# Fitting a nanobody to a MerR family regulator

A glycine sits in a short loop just past the end of a helix, with no side chain to shield its backbone. Around it, leucines, alanines and arginines make up much of our site on a MerR HTH family regulatory protein from Actinomycetes.

Target sequence: MKQRTRGRTVPTELAALAAGVSAATIRKWASRGRLTRYGSRNKAEYSLDELREILRENAARIAV

Starting nanobody (VHH): EVQLVESGGGVVQPGGSLRLSCAASGFTFSRSLMYWYRQAAGIERELIASINTDGITNAVKSVKGRFTISRDNSENTMYLQMNSLRAEDTGLYYCAKPKVGGIQLPALDYPDGLYWGQGTLVTVSS

Predicted structure:
Amino acid sequence: MKQRTRGRTVPTELAALAAGVSAATIRKWASRGRLTRYGSRNKAEYSLDELREILRENAARIAV
Amino acid sequence: EVQLVESGGGVVQPGGSLRLSCAASGFTFSRSLMYWYRQAAGIERELIASINTDGITNAVKSVKGRFTISRDNSENTMYLQMNSLRAEDTGLYYCAKPKVGGIQLPALDYPDGLYWGQGTLVTVSS
């Protein structure tokens, strides 16, 4: 099993800004296992690498 | 080829307003997430606002409530309405889009993952 590399993480609001979605969507992605949540309950951060993968998947569907 | 051309920058007094435009060509504008960045002298480019294909917008706290990002897909143009301008808003303003169709998705905070315009200068001074 490959160990997950954390990489750079960003707060919820920056993640939403970069991904072009609401903060609620970021939290939904985390609750459904698409994003790994780091940090404390009131200082949640998310991996930029995982966000990039979600954006890549979304761009592929939109580019049709 | 992808082209992004910013316009609308200028000199304005504190408290004033400007509207920036980003004219896009060479890709399907309506299917692309779009960004505004700004760069003050001696500082790295800062992501300040985004708008997605459904019109959902985000902005950093320092501009939220003062700047409004919008898009007109029929004109292939994105806008940034800047109100209540402050001296710290002075800088070059760039529109950007993630690369699509390549082997690399747009990198958050990485210039290599984005197409960029050449920038339009906003100067807020008395």
């Amino acid at each position: 099993m490959k160990q997950r590399t954390r990489g750079r993480t960003v707060p919820t609001e920056l993640a939403a800004l970069a991904a072009g979605v609401s903060a609620a969507t970021i939290r939904k992605w985390a609750s459904r296992g698409r994003l790994t949540r780091y940090g404390s309950r009131n200082k949640a951060e998310y991996s930029l690498d995982e966000l990039r993968e979600i954006l890549r998947e979304n761009a592929a569907r939109i580019a049709v | 080829e992808v082209q992004l051309v910013e316009s609308g920058g200028g000199v304005v007094q504190p408290g004033g307003s400007l509207r920036l435009s980003c004219a896009a060509s060479g890709f399907t504008f309506s299917r692309s997430l779009m960004y505004w960045y700004r760069q003050a002298a001696g500082i790295e480019r800062e992501l300040i606002a985004s708008i997605n294909t459904d019109g959902i917008t985000n902005a950093v706290k320092s501009v939220k409530g003062r700047f409004t990002i919008s898009r007109d897909n029929s004109e292939n143009t994105m806008y940034l309405q800047m109100n209540s301008l402050r001296a710290e808003d002075t800088g070059l303003y760039y529109c950007a889009k993630p690369k699509v169709g390549g082997i690399q998705l747009p990198a958050l905070d990485y210039p290599d993952g984005l197409y960029w315009g050449q920038g339009t200068l906003v100067t807020v001074s008395s």

Numbering runs sequentially along each chain and follows no antibody scheme. At the start, binder Y35, S50, N52 and N58 hydrogen-bond to the target backbone from A16 to V21, a stretch that includes the glycine, G20. Binder L33 and L47 rest against the same stretch, while binder R31 reaches target I62 and binder L108 meets target L48.

Every structure and binding change here comes from a computational model, and none is measured. Each step alters the working design, meaning the best so far.

## Step 1: D109→L

Is the D109→L variant expected to keep, gain or lose binding?

Prediction: It is likely to lose binding.

Binder D109, in CDR3, has no lasting target contact at this stage. With leucine there, the nanobody cannot be placed reliably, which the contacts do not explain. Aspartate stays.

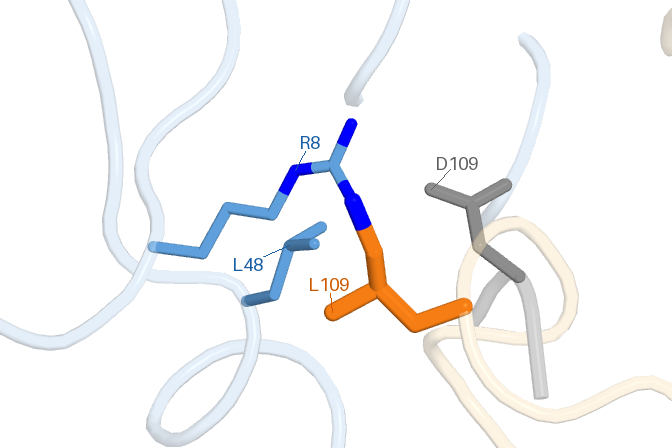
D109→L near target R8 and L48, with the old side chain in gray, the new one in orange and target residues in blue. The close-ups each come from a single predicted structure, whose polar contacts are dashed; the description keeps to bonds found in a majority of the models.

## Step 2: Y110→D

Does Y110→D gain or lose affinity relative to the working design?

Prediction: It gains a great deal.

Neither residue at this CDR3 position steadily touches the target, but the nanobody shifts. Binder Q104 gains a backbone hydrogen bond to target R52, and binder L105 settles against target A19 and L51. The benefit therefore seems indirect, perhaps through a better seated loop. Y110→D is carried forward.

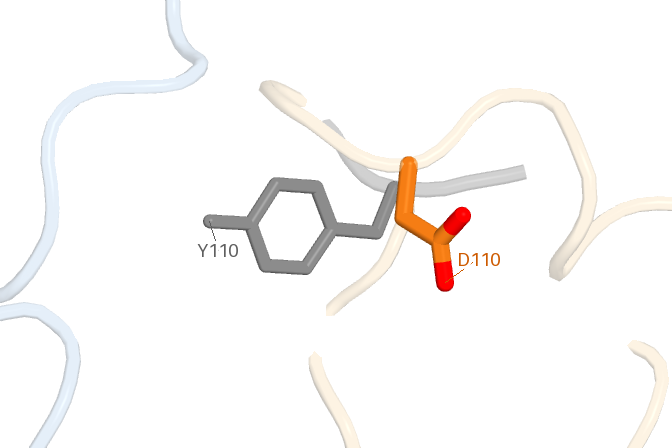
Y110→D, with no target residue close enough to draw.

## Step 3: K99→R/D109→L

Does binding rise after K99→R/D109→L?

Prediction: No, it falls steeply.

In the shifted arrangement, binder D109 forms a salt bridge with target R52, while binder K99, also in CDR3, has no stable partner. The variant finds no dependable fit and is dropped. Losing the negative charge is a plausible cause, although the arginine may contribute.

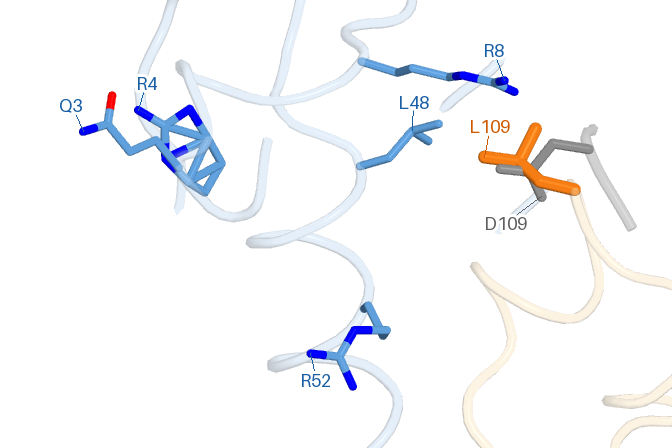
D109→L with target Q3, R4, R8, L48 and R52.

## Step 4: R31→D/S50→M

Is R31→D/S50→M neutral as far as binding goes?

Prediction: No, it is strongly detrimental.

Binder R31, in CDR1, now only grazes target I62. Binder S50, in CDR2, lies against target L17 and hydrogen-bonds to its backbone. Methionine adds bulk and removes the hydroxyl, which may be why no clear binding arrangement emerges, but the charge reversal could share the blame. Neither substitution is kept.

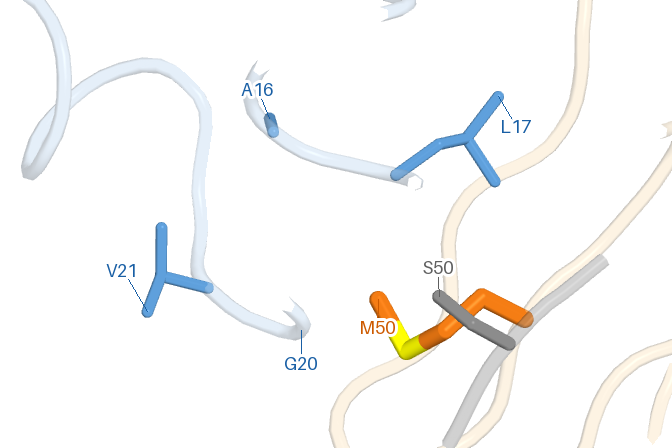
S50→M with target A16, L17, G20 and V21.

## Step 5: D109→G

Should we expect D109→G to keep, gain or lose binding?

Prediction: A large loss is likely.

Glycine removes the salt bridge to target R52 and offers no contact in return. Binder Q104 also loses its backbone bond to that arginine, and binder L105 leaves target A19 and L51. This suggests that the charge pair helps hold CDR3 in place. D109 remains.

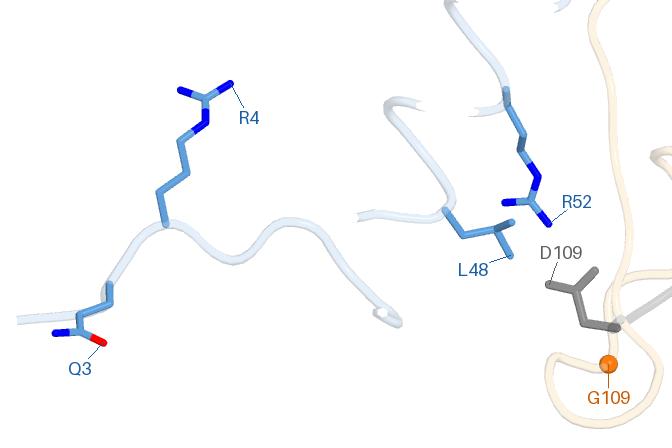
D109→G with target Q3, R4, L48 and R52.

## Step 6: Y35→F

Which way does affinity move with Y35→F?

Prediction: It drops sharply.

Phenylalanine keeps this CDR1 ring against target A18 but lacks the hydroxyl that bonds to its backbone. In CDR3, binder I103 leaves target L55, and binder Q104 and L105 lose their backbone bonds to target R52. The hydroxyl may support this particular loop arrangement, and the working design keeps it.

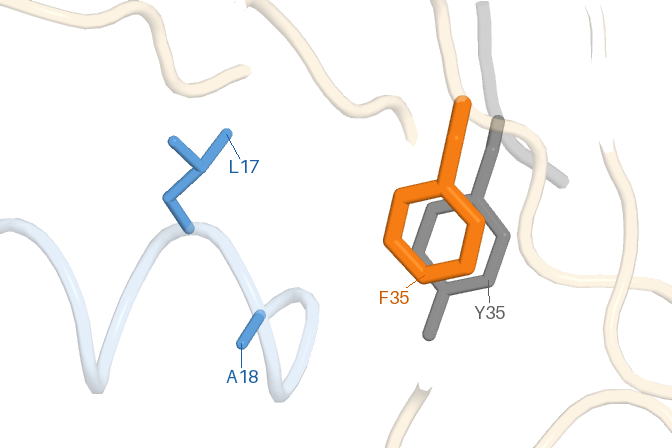
Y35→F with target L17 and A18.

## Step 7: S32→W

Does S32→W raise binding?

Prediction: No, it lowers it greatly.

Neither serine nor tryptophan at this CDR1 position holds on to the target. Even so, binder I103 loses target L55, and the backbone bonds from binder Q104 and L105 to target R52 disappear. The large ring may disturb the nanobody's own loops. Serine stays.

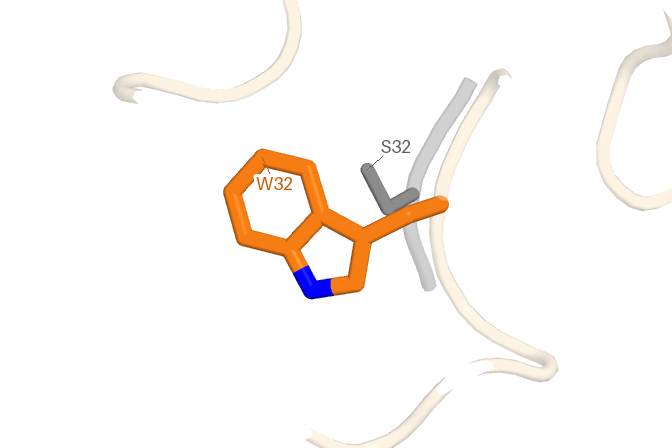
S32→W, with no target residue near enough to show.

## Step 8: A59→S

Is the binder substitution A59→S a neutral change?

Prediction: Yes, it is roughly neutral.

Alanine and serine at this CDR2 position both just brush target L17. A small side chain at the rim apparently has little to gain or lose from a hydroxyl. The working design retains alanine.

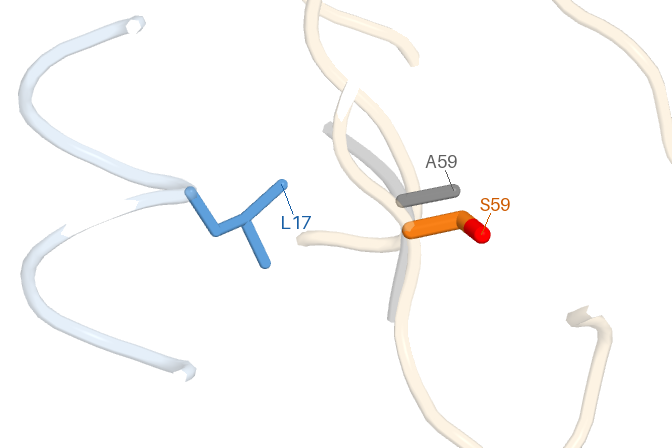
Binder A59→S beside target L17.

## Step 9: S50→E

Is the S50→E variant likely to keep, gain or lose binding?

Prediction: It is likely to lose heavily.

Serine fits against target L17 and donates a hydrogen bond to its backbone, whereas glutamate leaves the nanobody without a convincing placement. A longer, charged side chain probably fits poorly so close to the target backbone. S50 is retained.

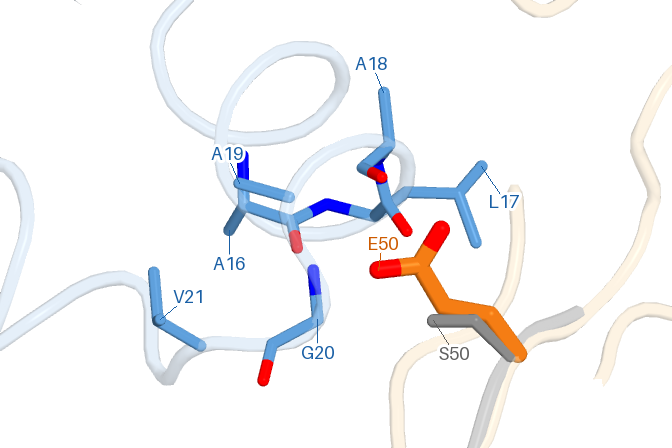
S50→E laid onto the earlier design's pose, with target A16 through V21.

## Step 10: P106→A

Does P106→A lose or gain affinity against the working design?

Prediction: It gains affinity.

Neither residue makes a lasting target contact, but the surrounding CDR3 rearranges. Binder Q104 now lies against target A19 and L55, and binder L105 reaches target L48. In exchange, both give up their backbone bonds to target R52, and binder I103 leaves target L55. Removing proline's backbone constraint may let the loop fit the nonpolar surface better. P106→A joins Y110→D in the working design.

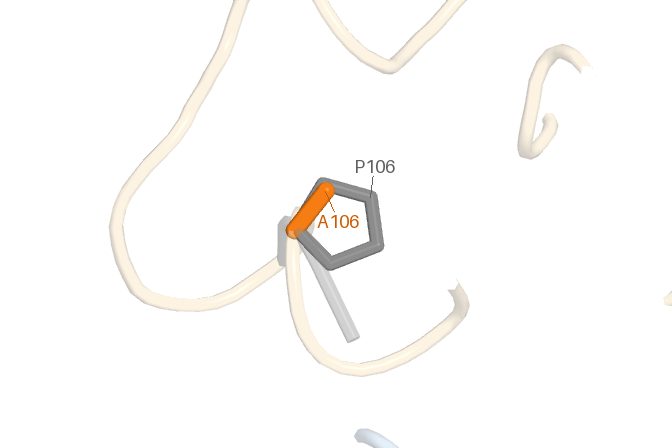
P106→A, with no target residue within drawing range.

## Step 11: Y35→F

With A106 in the binder, does binding rise after Y35→F?

Prediction: No, it falls.

The ring again stays on target A18 while the hydrogen bond to its backbone goes. Binder L108 gains contact with target L48, apparently too little to compensate. The penalty is milder than in step 6, but the substitution is set aside.

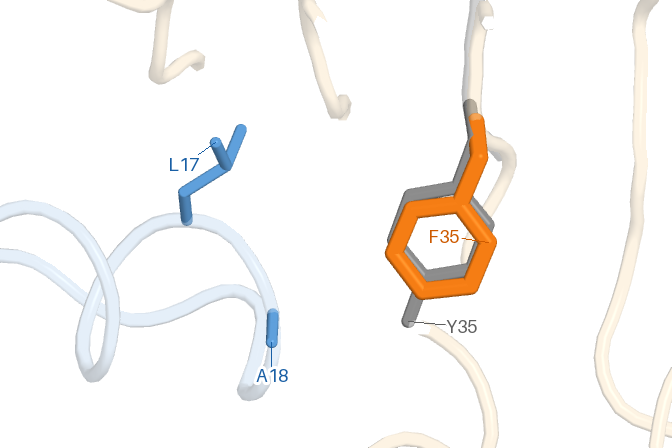
Y35→F beside target L17 and A18.

## Step 12: S32→W

Is S32→W neutral in the present working design?

Prediction: No, it is detrimental.

Tryptophan still finds no steady partner on the target. Binder I56 loses touch with target S22, and binder Q104 with target A19. As in step 7, the added bulk seems to act indirectly, and serine stays.

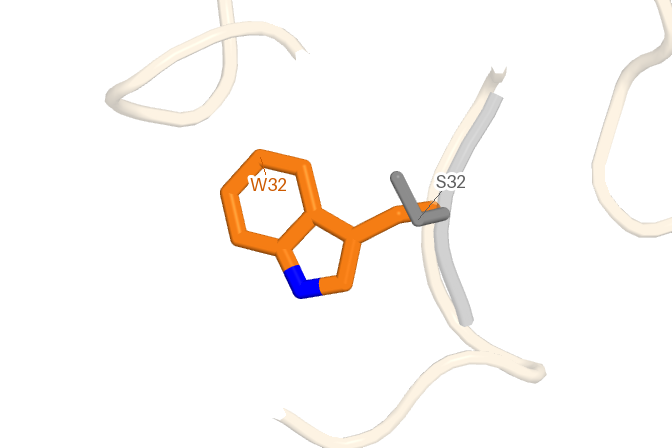
S32→W, with no target residue close enough to appear.

## Step 13: Y35→F/I103→G

Would you expect Y35→F/I103→G to keep, gain or lose binding?

Prediction: It is likely to gain binding.

Binder F35 rests on target A18 without tyrosine's hydrogen bond, and CDR3 position 103 has no steady target contact before or after. Binder Q104 gains a hydrogen bond to the backbone of target A19, and binder L108 meets target L48.

This variant differs from that of step 11 only by I103→G, so glycine makes the difference when F35 is present, perhaps by letting the loop bend more freely. Its effect alongside tyrosine is untested. Both substitutions are carried forward.

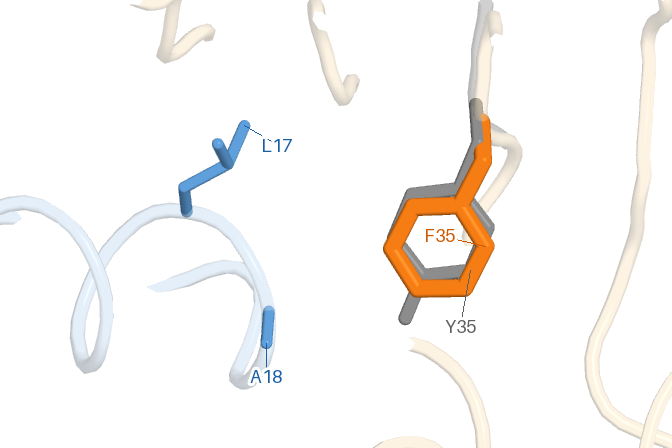
The Y35→F part of the pair, with target L17 and A18.

## Step 14: S50→F

Does S50→F bring a gain or a loss in affinity?

Prediction: It brings a large loss.

A bulky ring replaces the hydroxyl that bonds to the backbone of target L17, and no reliable complex results. Together with the methionine and glutamate variants, this suggests a tight space suited to a small hydrogen-bond donor. Serine remains.

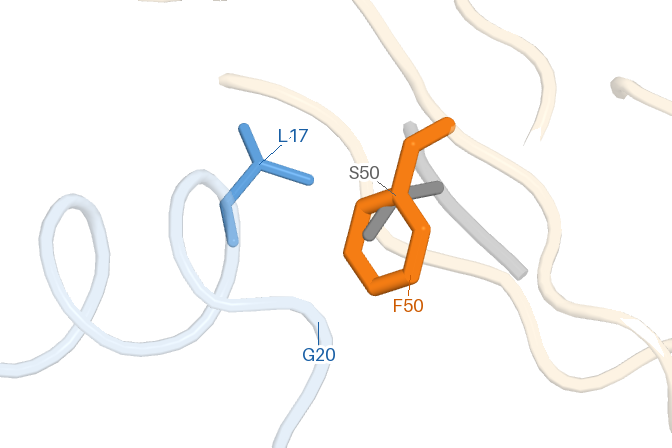
S50→F with target L17 and G20.

## Step 15: F35→M/N58→V

Does binding go up after F35→M/N58→V?

Prediction: No, it goes far down.

Binder N58, in CDR2, lies against target A16 and L17 and hydrogen-bonds to the backbone of target A16 and V21. Valine's side chain cannot make those bonds, and methionine replaces the flat ring on target A18 with a flexible chain. The variant has no clear placement and is dropped. Either substitution, or both, could be responsible.

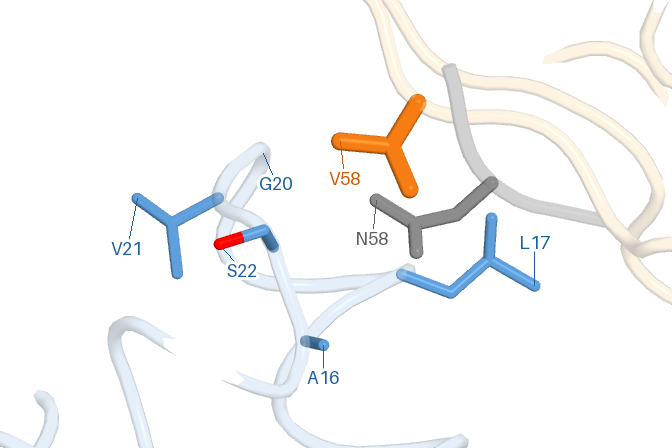
N58→V with target A16, L17, G20, V21 and S22.

## Step 16: Q104→T/L105→I

Is Q104→T/L105→I neutral for binding?

Prediction: No, it is very harmful.

Binder Q104 touches target A19 and L55 and bonds to the backbone of that alanine. The shorter threonine instead makes a backbone-to-backbone bond with target A18. Isoleucine at binder position 105 retains target L48, L51, R52 and L55 but loses target A18 and A19, and binder L108 leaves target L48. Reach and branching seem to matter here, though the two effects cannot be separated. Neither substitution is kept.

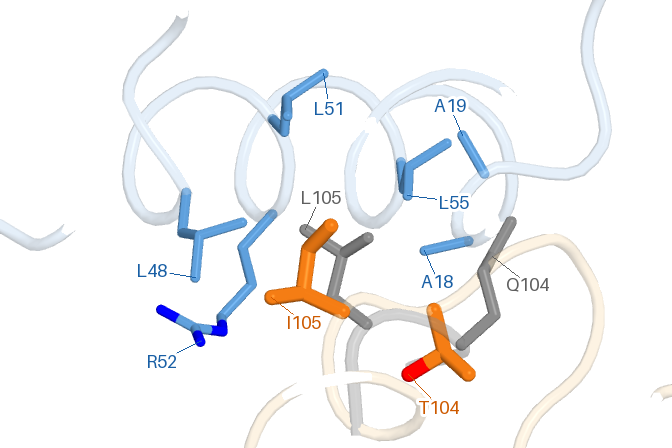
Q104→T/L105→I with target A18, A19, L48, L51, R52 and L55.

## Step 17: G101→R

Is the G101→R variant expected to keep, gain or lose binding?

Prediction: It is likely to keep about the same binding.

Glycine at this CDR3 position only skims target A59, while arginine lies against it. Alanine offers no charged partner, and the added contact may merely offset the cost of ordering a long side chain. Glycine stays.

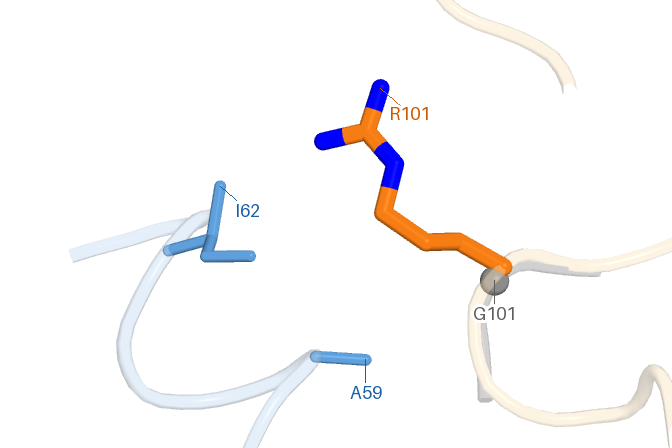
G101→R with target A59 and I62.

## The best design

The best design comes from step 13. It carries Y35→F/I103→G/P106→A/Y110→D and is predicted to bind far better than the start, with a confidently modelled interface.

Final sequence: EVQLVESGGGVVQPGGSLRLSCAASGFTFSRSLMFWYRQAAGIERELIASINTDGITNAVKSVKGRFTISRDNSENTMYLQMNSLRAEDTGLYYCAKPKVGGGQLAALDDPDGLYWGQGTLVTVSS

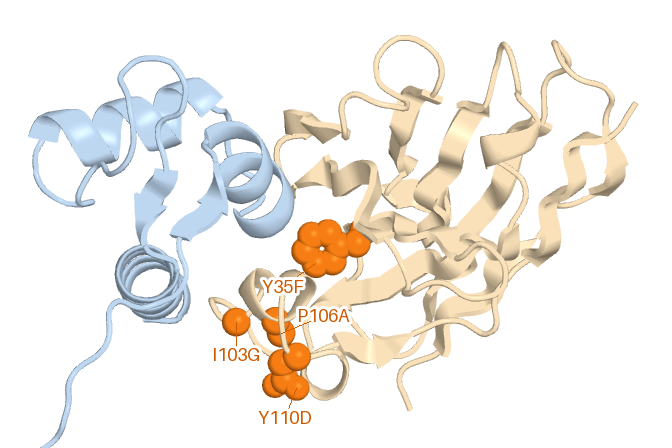
The whole final complex, with the target in pale blue, the binder in pale orange and the side chains that differ from the start as orange spheres.

## What this target wants from a binder

Along target A16 to V21, the predictions favor compact polar side chains that bond to backbone: binder S50, N52 and N58. Binder L33, L47 and an aromatic ring at position 35 supply nonpolar contact around them. Phenylalanine at 35 comes out ahead only when paired with binder G103.

In CDR3, they favor a glutamine at 104 reaching the backbone of target A19, and a leucine at 105 spanning from target A18 and A19 to the helix bearing target L48, L51 and L55. Binder L108 covers target L14, A18 and L48 and makes a backbone bond to target R8, while the acidic binder D109 pairs with target R52. Binder G103, A106 and D110 appear to help indirectly, by shaping the loop.

The predictions argue against larger side chains at binder position 50, tryptophan at 32, removing the acid at 109, and the pairs F35→M/N58→V and Q104→T/L105→I. The rim substitutions tried at binder positions 59 and 101 are expected to make little difference.